# A nanobody against the helix and strand face of a heavy-metal-associated domain

A valine at the start of a helix sat in the middle of this site, with acidic side chains just along the helix and the domain's two terminal strands alongside. The target was a heavy-metal-associated domain-containing protein from Candidatus Fermentithermobacillaceae bacterium, and the binder was a nanobody (VHH). All structures and binding outcomes here were computed, and none came from an assay.

Target sequence: MKTVDLKIKGMGCSHCEKRVADSLRKIGVLESTVSAKTGSARVTFDPAKISVDMLEKAVSDAGYQVIGVSEA

Starting nanobody: QVQLQESGGGLVQPGGSLRLSCAASGRTSSIKDDSWFRQAPGKEREFVAVATRRYNLTFYADSVQGRFTVSRDDAKNTVYLQMNSLKPEDTAVYYCAIRIRASGSGTQLYWGQGTQVTVSS

The predicted pose of the binder on its target:
């Protein structure tokens, strides 16, 4: 199980947080904490099932863009 | 379309080392990550390691953390798995896999044919 921090461009409101969190939950991440205030999400996932590219896609499907990923 | 060729498998004693290679050819510019999986007889295929291309992050299964290292030579389109301190439970067919973003927003995983690693005295 691994945790990463996503840097996300374009999140400006609490509705944005819910959309991103819902999209991440839909693909099966174990846990996420999304903050529009910092423009970031901390995501815990199983690397056997979820890739970083899938995390990026989930954020893109919610309408935002990942501009960086680092280990938490 | 991408073709994958694994190599480097073989028979090794417990405590030994092997280095697996996976050479990719074809349309490789769209690869998002390179990964290794393994499958022991009678078991499901399991994740071993992944190297991301965009962020230079690597992740390992807990069972291999600290013993295995994934690395990449971009000039050769080759990913490696350095396996140290091998144990009998590492015996499996090792597959490389690449993830490519398909048309639209989907992704697709492509598999090599596998290379056998046997750890036995």
């Amino acid at each position: 199980m691994k945790t990463v921090d996503l840097k996300i461009k374009g999140m400006g409101c609490s509705h944005c947080e819910k959309r991103v969190a819902d999209s991440l939950r839909k693909i099966g991440v174990l846990e996420s904490t999304v903050s529009a205030k910092t423009g970031s999400a901390r995501v815990t996932f199983d690397p056997a099932k979820i890739s970083v590219d899938m995390l990026e896609k989930a954020v893109s499907d919610a309408g935002y863009q990942v501009i960086g990923v680092s280990e938490a | 379309q991408v073709q994958l060729q694994e190599s480097g498998g073989g028979l090794v004693q417990p405590g030994g080392s092997l280095r697996l290679s996976c050479a990719a050819s074809g349309r490789t510019s769209s690869i998002k990550d390179d990964s290794w999986f393994r499958q022991a007889p009678g078991k499901e295929r399991e994740f071993v390691a992944v190297a991301t291309r965009r962020y230079n992050l690597t992740f390992y299964a807990d069972s291999v953390q600290g013993r295995f290292t994934v690395s990449r030579d971009d000039a050769k389109n080759t990913v490696y798995l350095q396996m140290n301190s091998l144990k009998p439970e590492d015996t499996a067919v090792y597959y490389c896999a690449i993830r490519i973003r398909a048309s639209g927003s989907g992704t697709q995983l492509y598999w090599g044919q596998g290379t056998q690693v046997t750890v036995s005295s």

Residues are numbered sequentially along each chain, without an antibody numbering scheme. The central valine was target V52, and the acids were target D53 and E56. Each variant was made from the baseline, meaning the best design so far, and every mutation was in the binder. Mutations came in pairs, so their individual effects remained a matter of inference.

## Around target V52 and S51

The first variant combined F59→P in CDR2 with R99→T in CDR3. F59 had rested against target K2, V4, F45, V52 and E71, and R99 had hydrogen-bonded to target S51. Relative to the baseline, the predicted interaction was far weaker. No reliable binding pose emerged, perhaps because a broad packing surface and a long polar side chain went together.

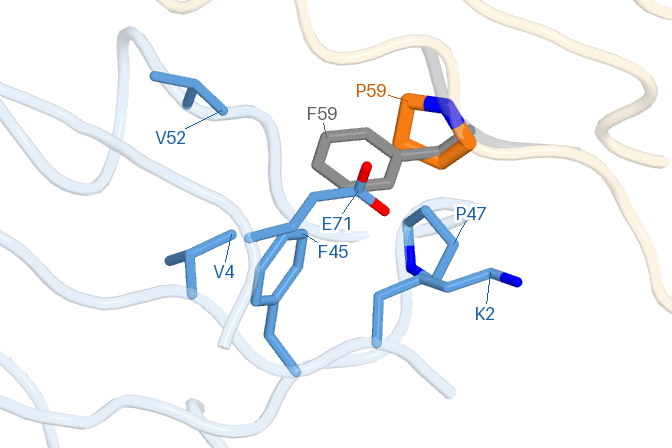
F59→P laid onto the earlier pose near target K2, V4, F45, V52 and E71, with the old side chain gray, the new one orange and target residues blue. Dashes in these pictures mark polar contacts in a single prediction; the text goes by what most predictions agree on, which may be fewer bonds.

D33→S changed a CDR1 residue that only grazed target S51, while T52→I changed a CDR2 residue lying against target V52. With both present, the binder's hold was predicted to loosen. S33 made no lasting contact and I52 still met the valine. Binder T107 reached target D53, but F59 lost target V52, suggesting that the larger isoleucine crowded its neighbor.

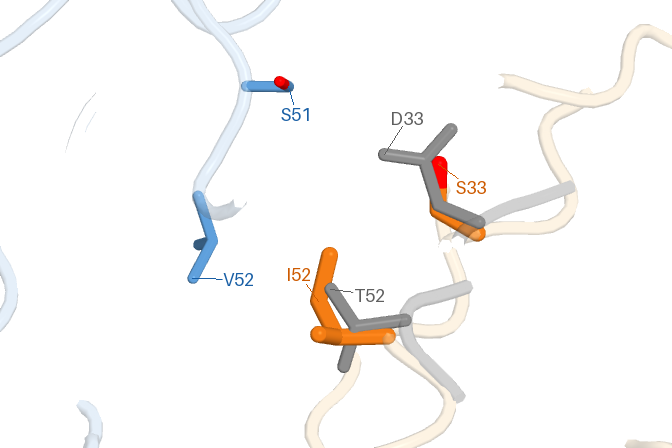
T52→I and D33→S beside target S51 and V52.

F59→T and R99→I revisited the ring over the target's strands and the arginine at target S51. This was a variant to drop, with far worse predicted binding. It could not be placed with confidence. Threonine probably covered too little surface, and isoleucine could not supply the hydrogen bond.

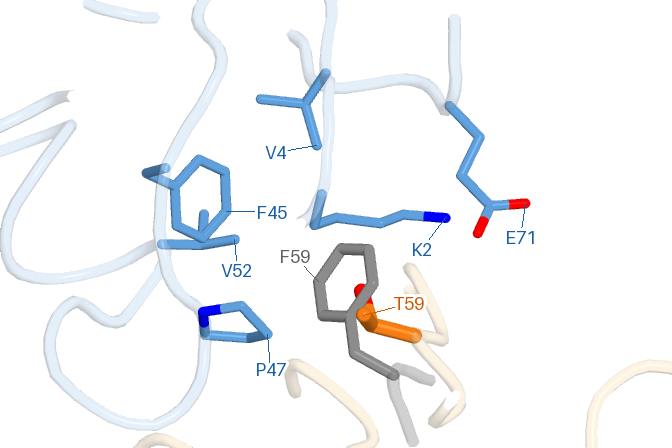
F59→T with target K2, V4, F45, P47, V52 and E71.

## The acidic helix and its neighboring strand

Y55→K came with T58→E, both in CDR2. Y55 had lain across target V52, E56, G68 and V69 and hydrogen-bonded to E56, whereas T58 only brushed target E71. The pair made the computed interaction much weaker, leaving no dependable pose. Lysine might have complemented target E56 but lacked a flat packing face, and the new glutamate may have been repelled by target E71.

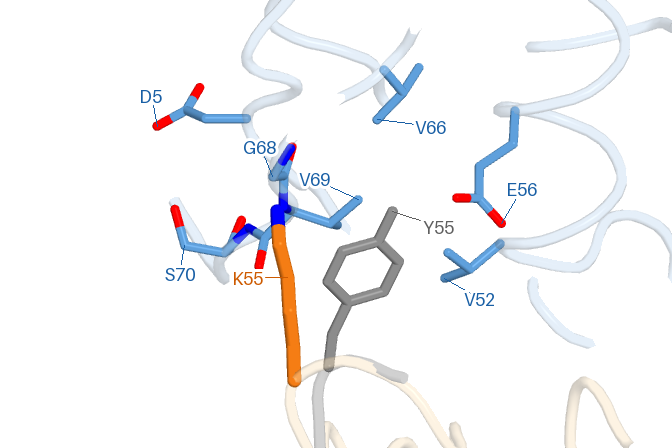
Y55→K laid onto the earlier pose near target V52, E56, G68 and V69.

T52→K and R99→L replaced the binder's contacts with target V52 and S51, respectively. The predicted hold loosened sharply, and the pose became uncertain. A charge against a nonpolar valine and a hydrocarbon against a serine hydroxyl were both plausible mismatches.

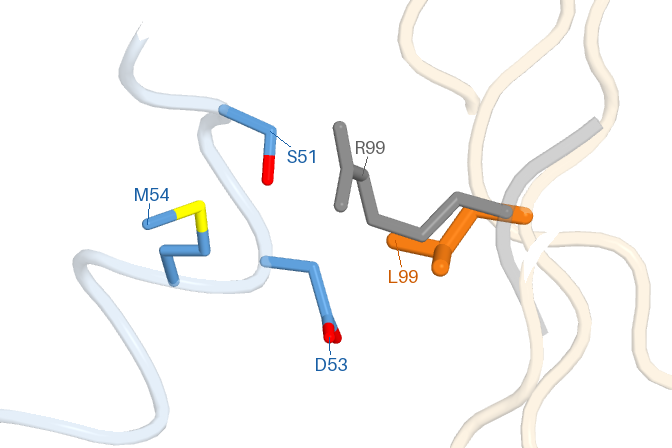
R99→L laid onto the earlier pose near target S51, D53 and M54.

Y55→L was then paired with R99→L, replacing the ring beside target E56 and the arginine at target S51. The variant was dropped, as it was expected to bind far worse. No convincing complex formed in the model. Both leucines could offer packing, but neither could replace the original hydrogen bond.

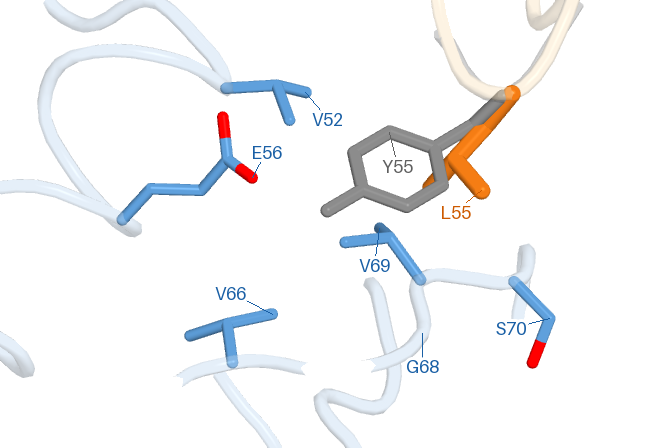
Y55→L laid onto the earlier pose near target V52, E56, G68 and V69.

R54→Q in CDR2 and R101→L in CDR3 changed arginines that had formed salt bridges with target E56 and D53, respectively. Against the baseline, the modelled interaction was far weaker and had no settled pose. Removing two positive charges at once probably left the acidic helix poorly matched.

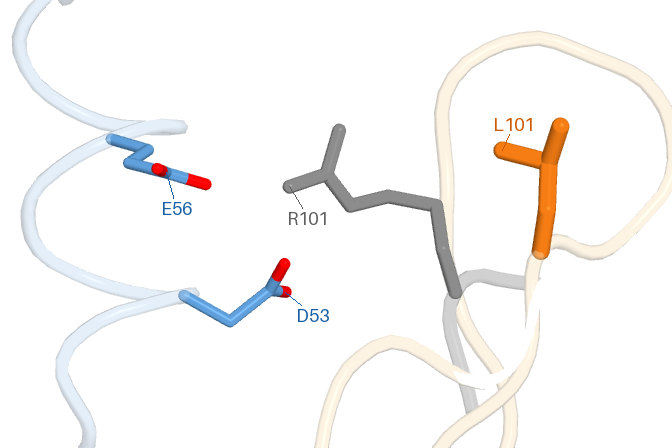
R101→L with target D53 and E56.

Y55→Q and R101→Y altered the ring between the target's helix and strand, along with the salt bridge to target D53. With these mutations, the hold was predicted to loosen greatly. Again no pose was trustworthy. Glutamine could still donate a hydrogen bond, so lost ring packing or lost charge seemed the likelier cause.

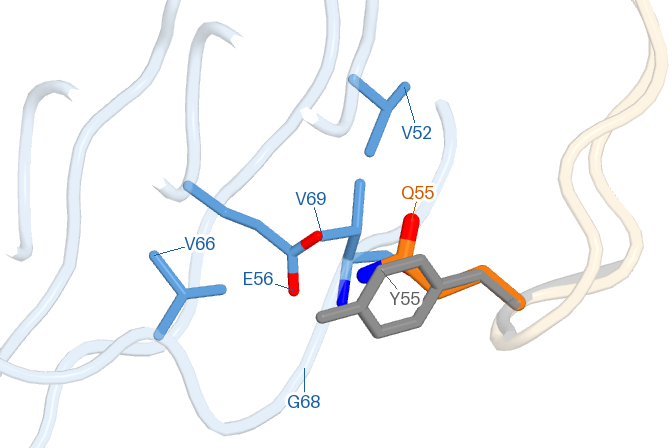
Y55→Q laid onto the earlier pose near target V52, E56, G68 and V69.

Y55→V changed the same ring, and T107→K changed a CDR3 residue at the fringe of target D53. This variant was discarded for far worse predicted binding. Its placement was unresolved, and valine was probably too short to span the helix and strand.

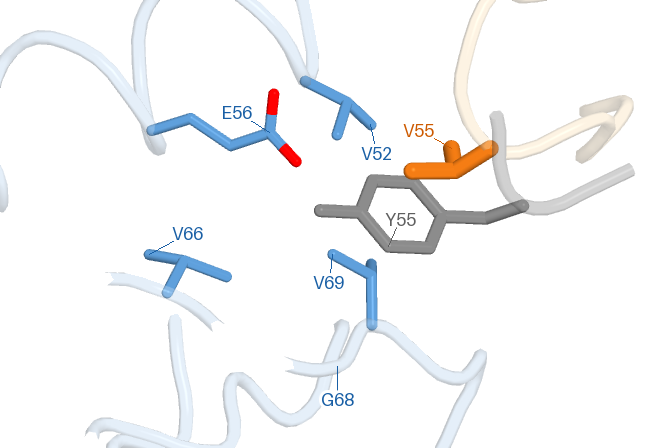
Y55→V with target V52, E56, V66, G68 and V69.

Y55→W and T107→R addressed those same positions, beside target E56 and D53. Relative to the baseline, they made the predicted interaction stronger, and the variant became the new baseline. W55 kept the hydrogen bond to target E56 and spread across target V66, I67, G68 and V69. R107 lay against target M54 and hydrogen-bonded to the backbone of target I27, while R99 gained a bond to the backbone of target A48. The wider ring, the arginine's reach or both could have supplied the gain.

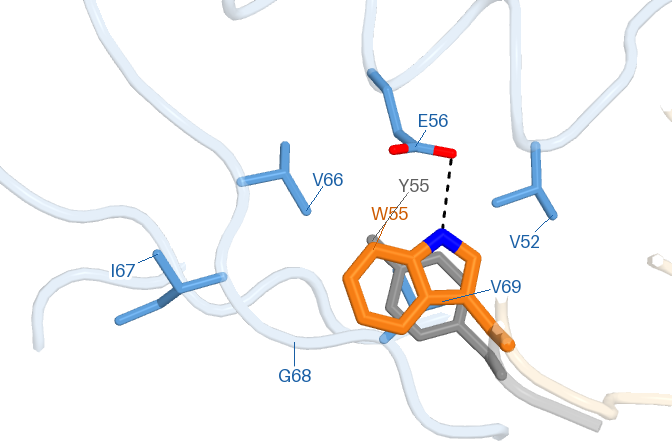
Y55→W with target V52, E56 and V66 through V69.

W55→H and F59→M replaced the rings covering target V66 through V69 and target K2, V4, F45, V52 and E71. The computed hold loosened. H55 still bonded to target E56 but missed V66 and I67, and M59 reached only target K2 and F45. Binder L57 picked up target S70, but R99 and R107 lost their bonds to the target backbone. Reduced coverage was a likely cost.

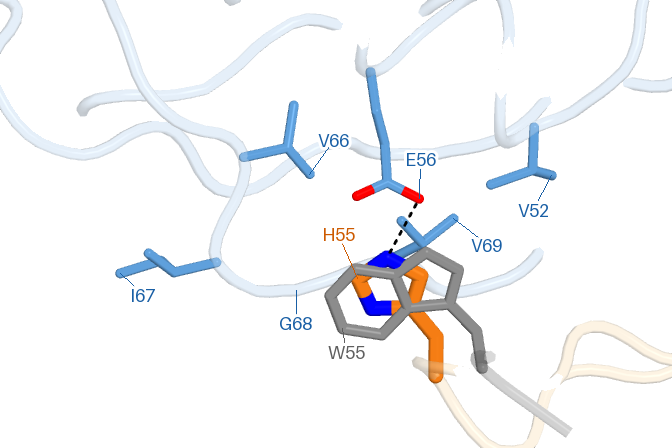
W55→H with target V52, E56 and V66 through V69.

## CDR2 and the terminal strands

T52→Y and F59→L changed two residues that both touched target V52, with F59 also spanning the strands. This variant was a keeper, predicted to bind better, and became the baseline. Y52 covered target S51 as well as V52, while L59 retained target K2, V4 and E71. Binder L57 shifted from target V69 to E71, R99 moved its hydrogen bond from target A48 to S51, and R101 lost its salt bridge. The smaller leucine may have made room for tyrosine over the start of the helix.

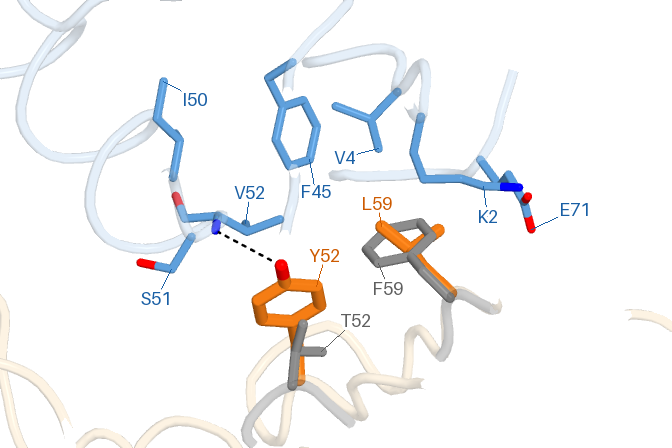
F59→L and T52→Y with target K2, V4, F45, S51, V52 and E71.

L57→E and L59→V replaced the leucines resting on target S70 and E71 and on target K2, V4 and E71. The modelled interaction became far weaker than the baseline's. The binder adopted a different pose, with E57 forming a salt bridge to target K57 and V59 touching target S60. Repulsion from target E71 and shorter reach at position 59 may have disfavored the original arrangement.

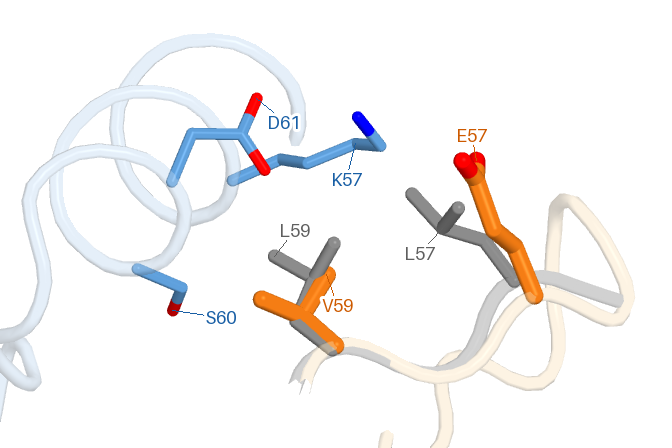
L59→V and L57→E near target K57, S60 and D61, with the old binder laid onto the new pose.

Y52→W and L57→I changed the contacts with target S51 and V52 and with target S70 and E71. With both in place, the predicted hold loosened severely. W52 traded target S51 for V69, I57 traded target E71 for V69, and R99 lost its bond to target S51. The bulkier ring or the branching near isoleucine's backbone may have disturbed the fit, though these shifts hardly explained so large a loss.

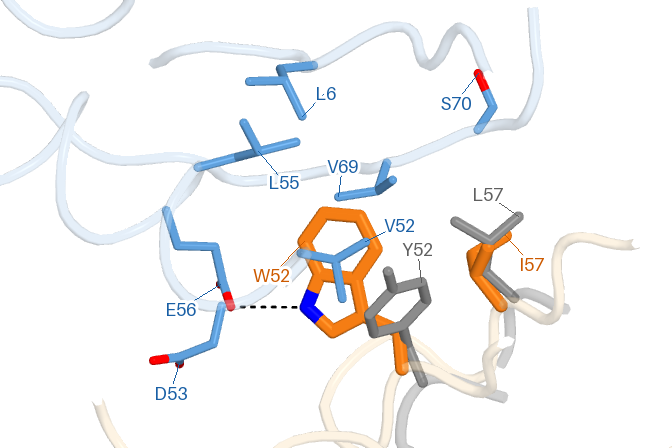
Y52→W and L57→I with target V52, E56, V69 and S70.

## The charged rim at target D53, E56 and K2

K32→L changed a CDR1 residue lying against target D53, and W55→Y changed the ring beside target E56. The prediction was neither gain nor loss, so the baseline stayed. L32 still touched target D53, and Y55 bonded to target E56 while covering less of the strand. Binder R107 gained a salt bridge to target D53 and L57 regained target V69, which may have compensated. Either large ring seemed workable at position 55.

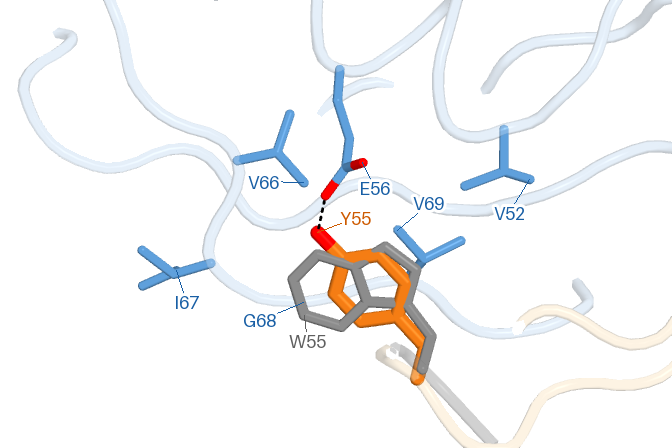
W55→Y with target V52, E56 and V66 through V69.

Y52→S and L59→F replaced the tyrosine over target S51 and V52 and the leucine against target K2, V4 and E71. They weakened the predicted interaction relative to the baseline. S52 made no persistent contact, F59 reached target V52, and L57 slipped from target E71 to V69. Phenylalanine apparently could not make up for the missing tyrosine.

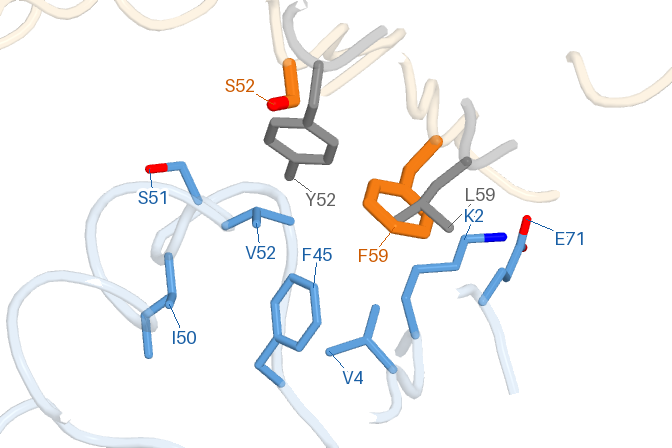
L59→F and Y52→S with target K2, V4, S51, V52 and E71.

L59→S and R99→P changed that same leucine and the arginine bonded to target S51. The hold was expected to loosen with this pair. S59 touched target K2 and P47, P99 had no stable contact, and W55 lost target V66. Binder Y60 lost its backbone hydrogen bond to target K2 and D62 lost its salt bridge there. New contacts, including a T58 backbone bond to that lysine, apparently did not compensate.

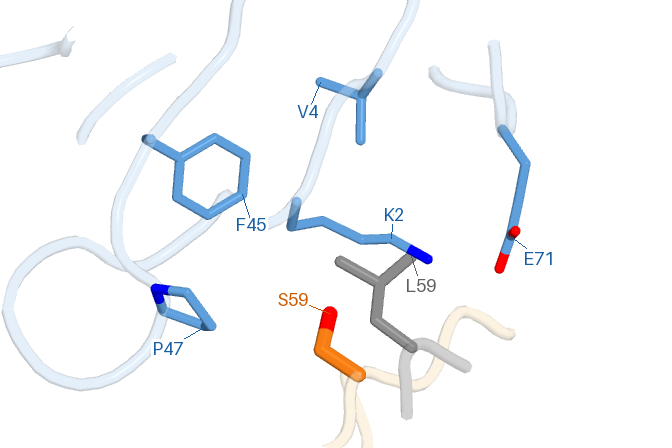
L59→S with target K2, V4, F45, P47 and E71.

R54→K changed the salt-bridge partner of target E56, and G104→T changed a CDR3 residue with no regular target contact. The variant was kept as the new baseline, with better predicted binding. K54 preserved the bridge and T104 stayed clear of the target. Binder K32 gained a salt bridge to target D53, while W55 and R99 lost their hydrogen bonds to target E56 and S51. These contacts did not clearly explain the gain.

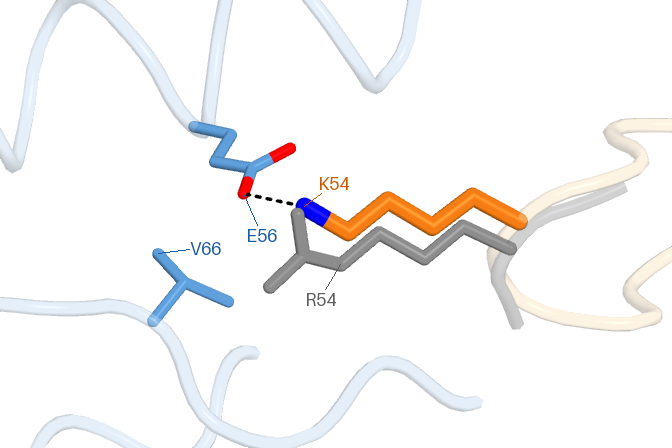
R54→K with target E56 and V66.

## What this target wants

The best design carried T52→Y, R54→K, Y55→W, F59→L, G104→T and T107→R. It had a confidently modelled interface and was predicted to bind far better than the starting nanobody.

Final nanobody: QVQLQESGGGLVQPGGSLRLSCAASGRTSSIKDDSWFRQAPGKEREFVAVAYRKWNLTLYADSVQGRFTVSRDDAKNTVYLQMNSLKPEDTAVYYCAIRIRASTSGRQLYWGQGTQVTVSS

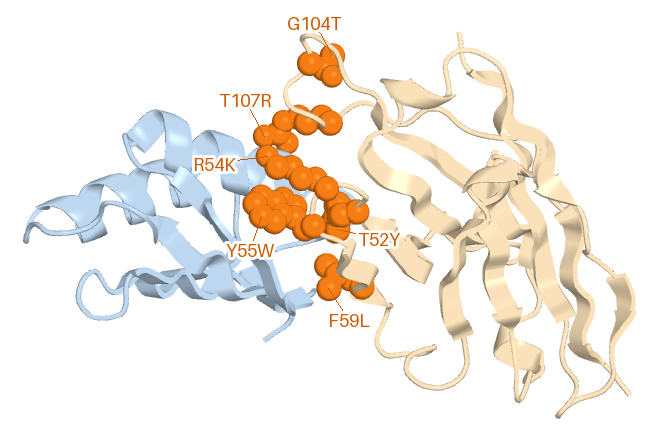
The whole final complex, with the target pale blue, the binder pale orange and side chains that differ from the start as orange spheres.

The predictions favored an interface built around CDR2. Binder position 55 suited a large aromatic, tryptophan or tyrosine, between target E56 and the strand from V66 to V69. Tyrosine at 52 covered target S51 and V52, and leucines at 57 and 59 covered target S70, E71, K2 and V4. Positions 52 and 59 appeared best chosen together.

Around that core, the favored design placed lysines at binder 54 and 32 against target E56 and D53. Arginines at 99 and 107 reached the backbone of target A48 and I27, respectively. In the framework, Y60 and D62 held target K2, while F47 and F37 rested on target P47 and A48. Binder D33 remained near the like-charged target D53, a possible unresolved cost.

The predictions argued against small or nonaromatic residues at binder 55, short side chains at 59, acids near target E71, and removing R99 or both charges at 54 and 101. Extra bulk was no general remedy either, since the variant with tryptophan at 52 fared far worse in the model. Each of these cautions rested on paired mutations.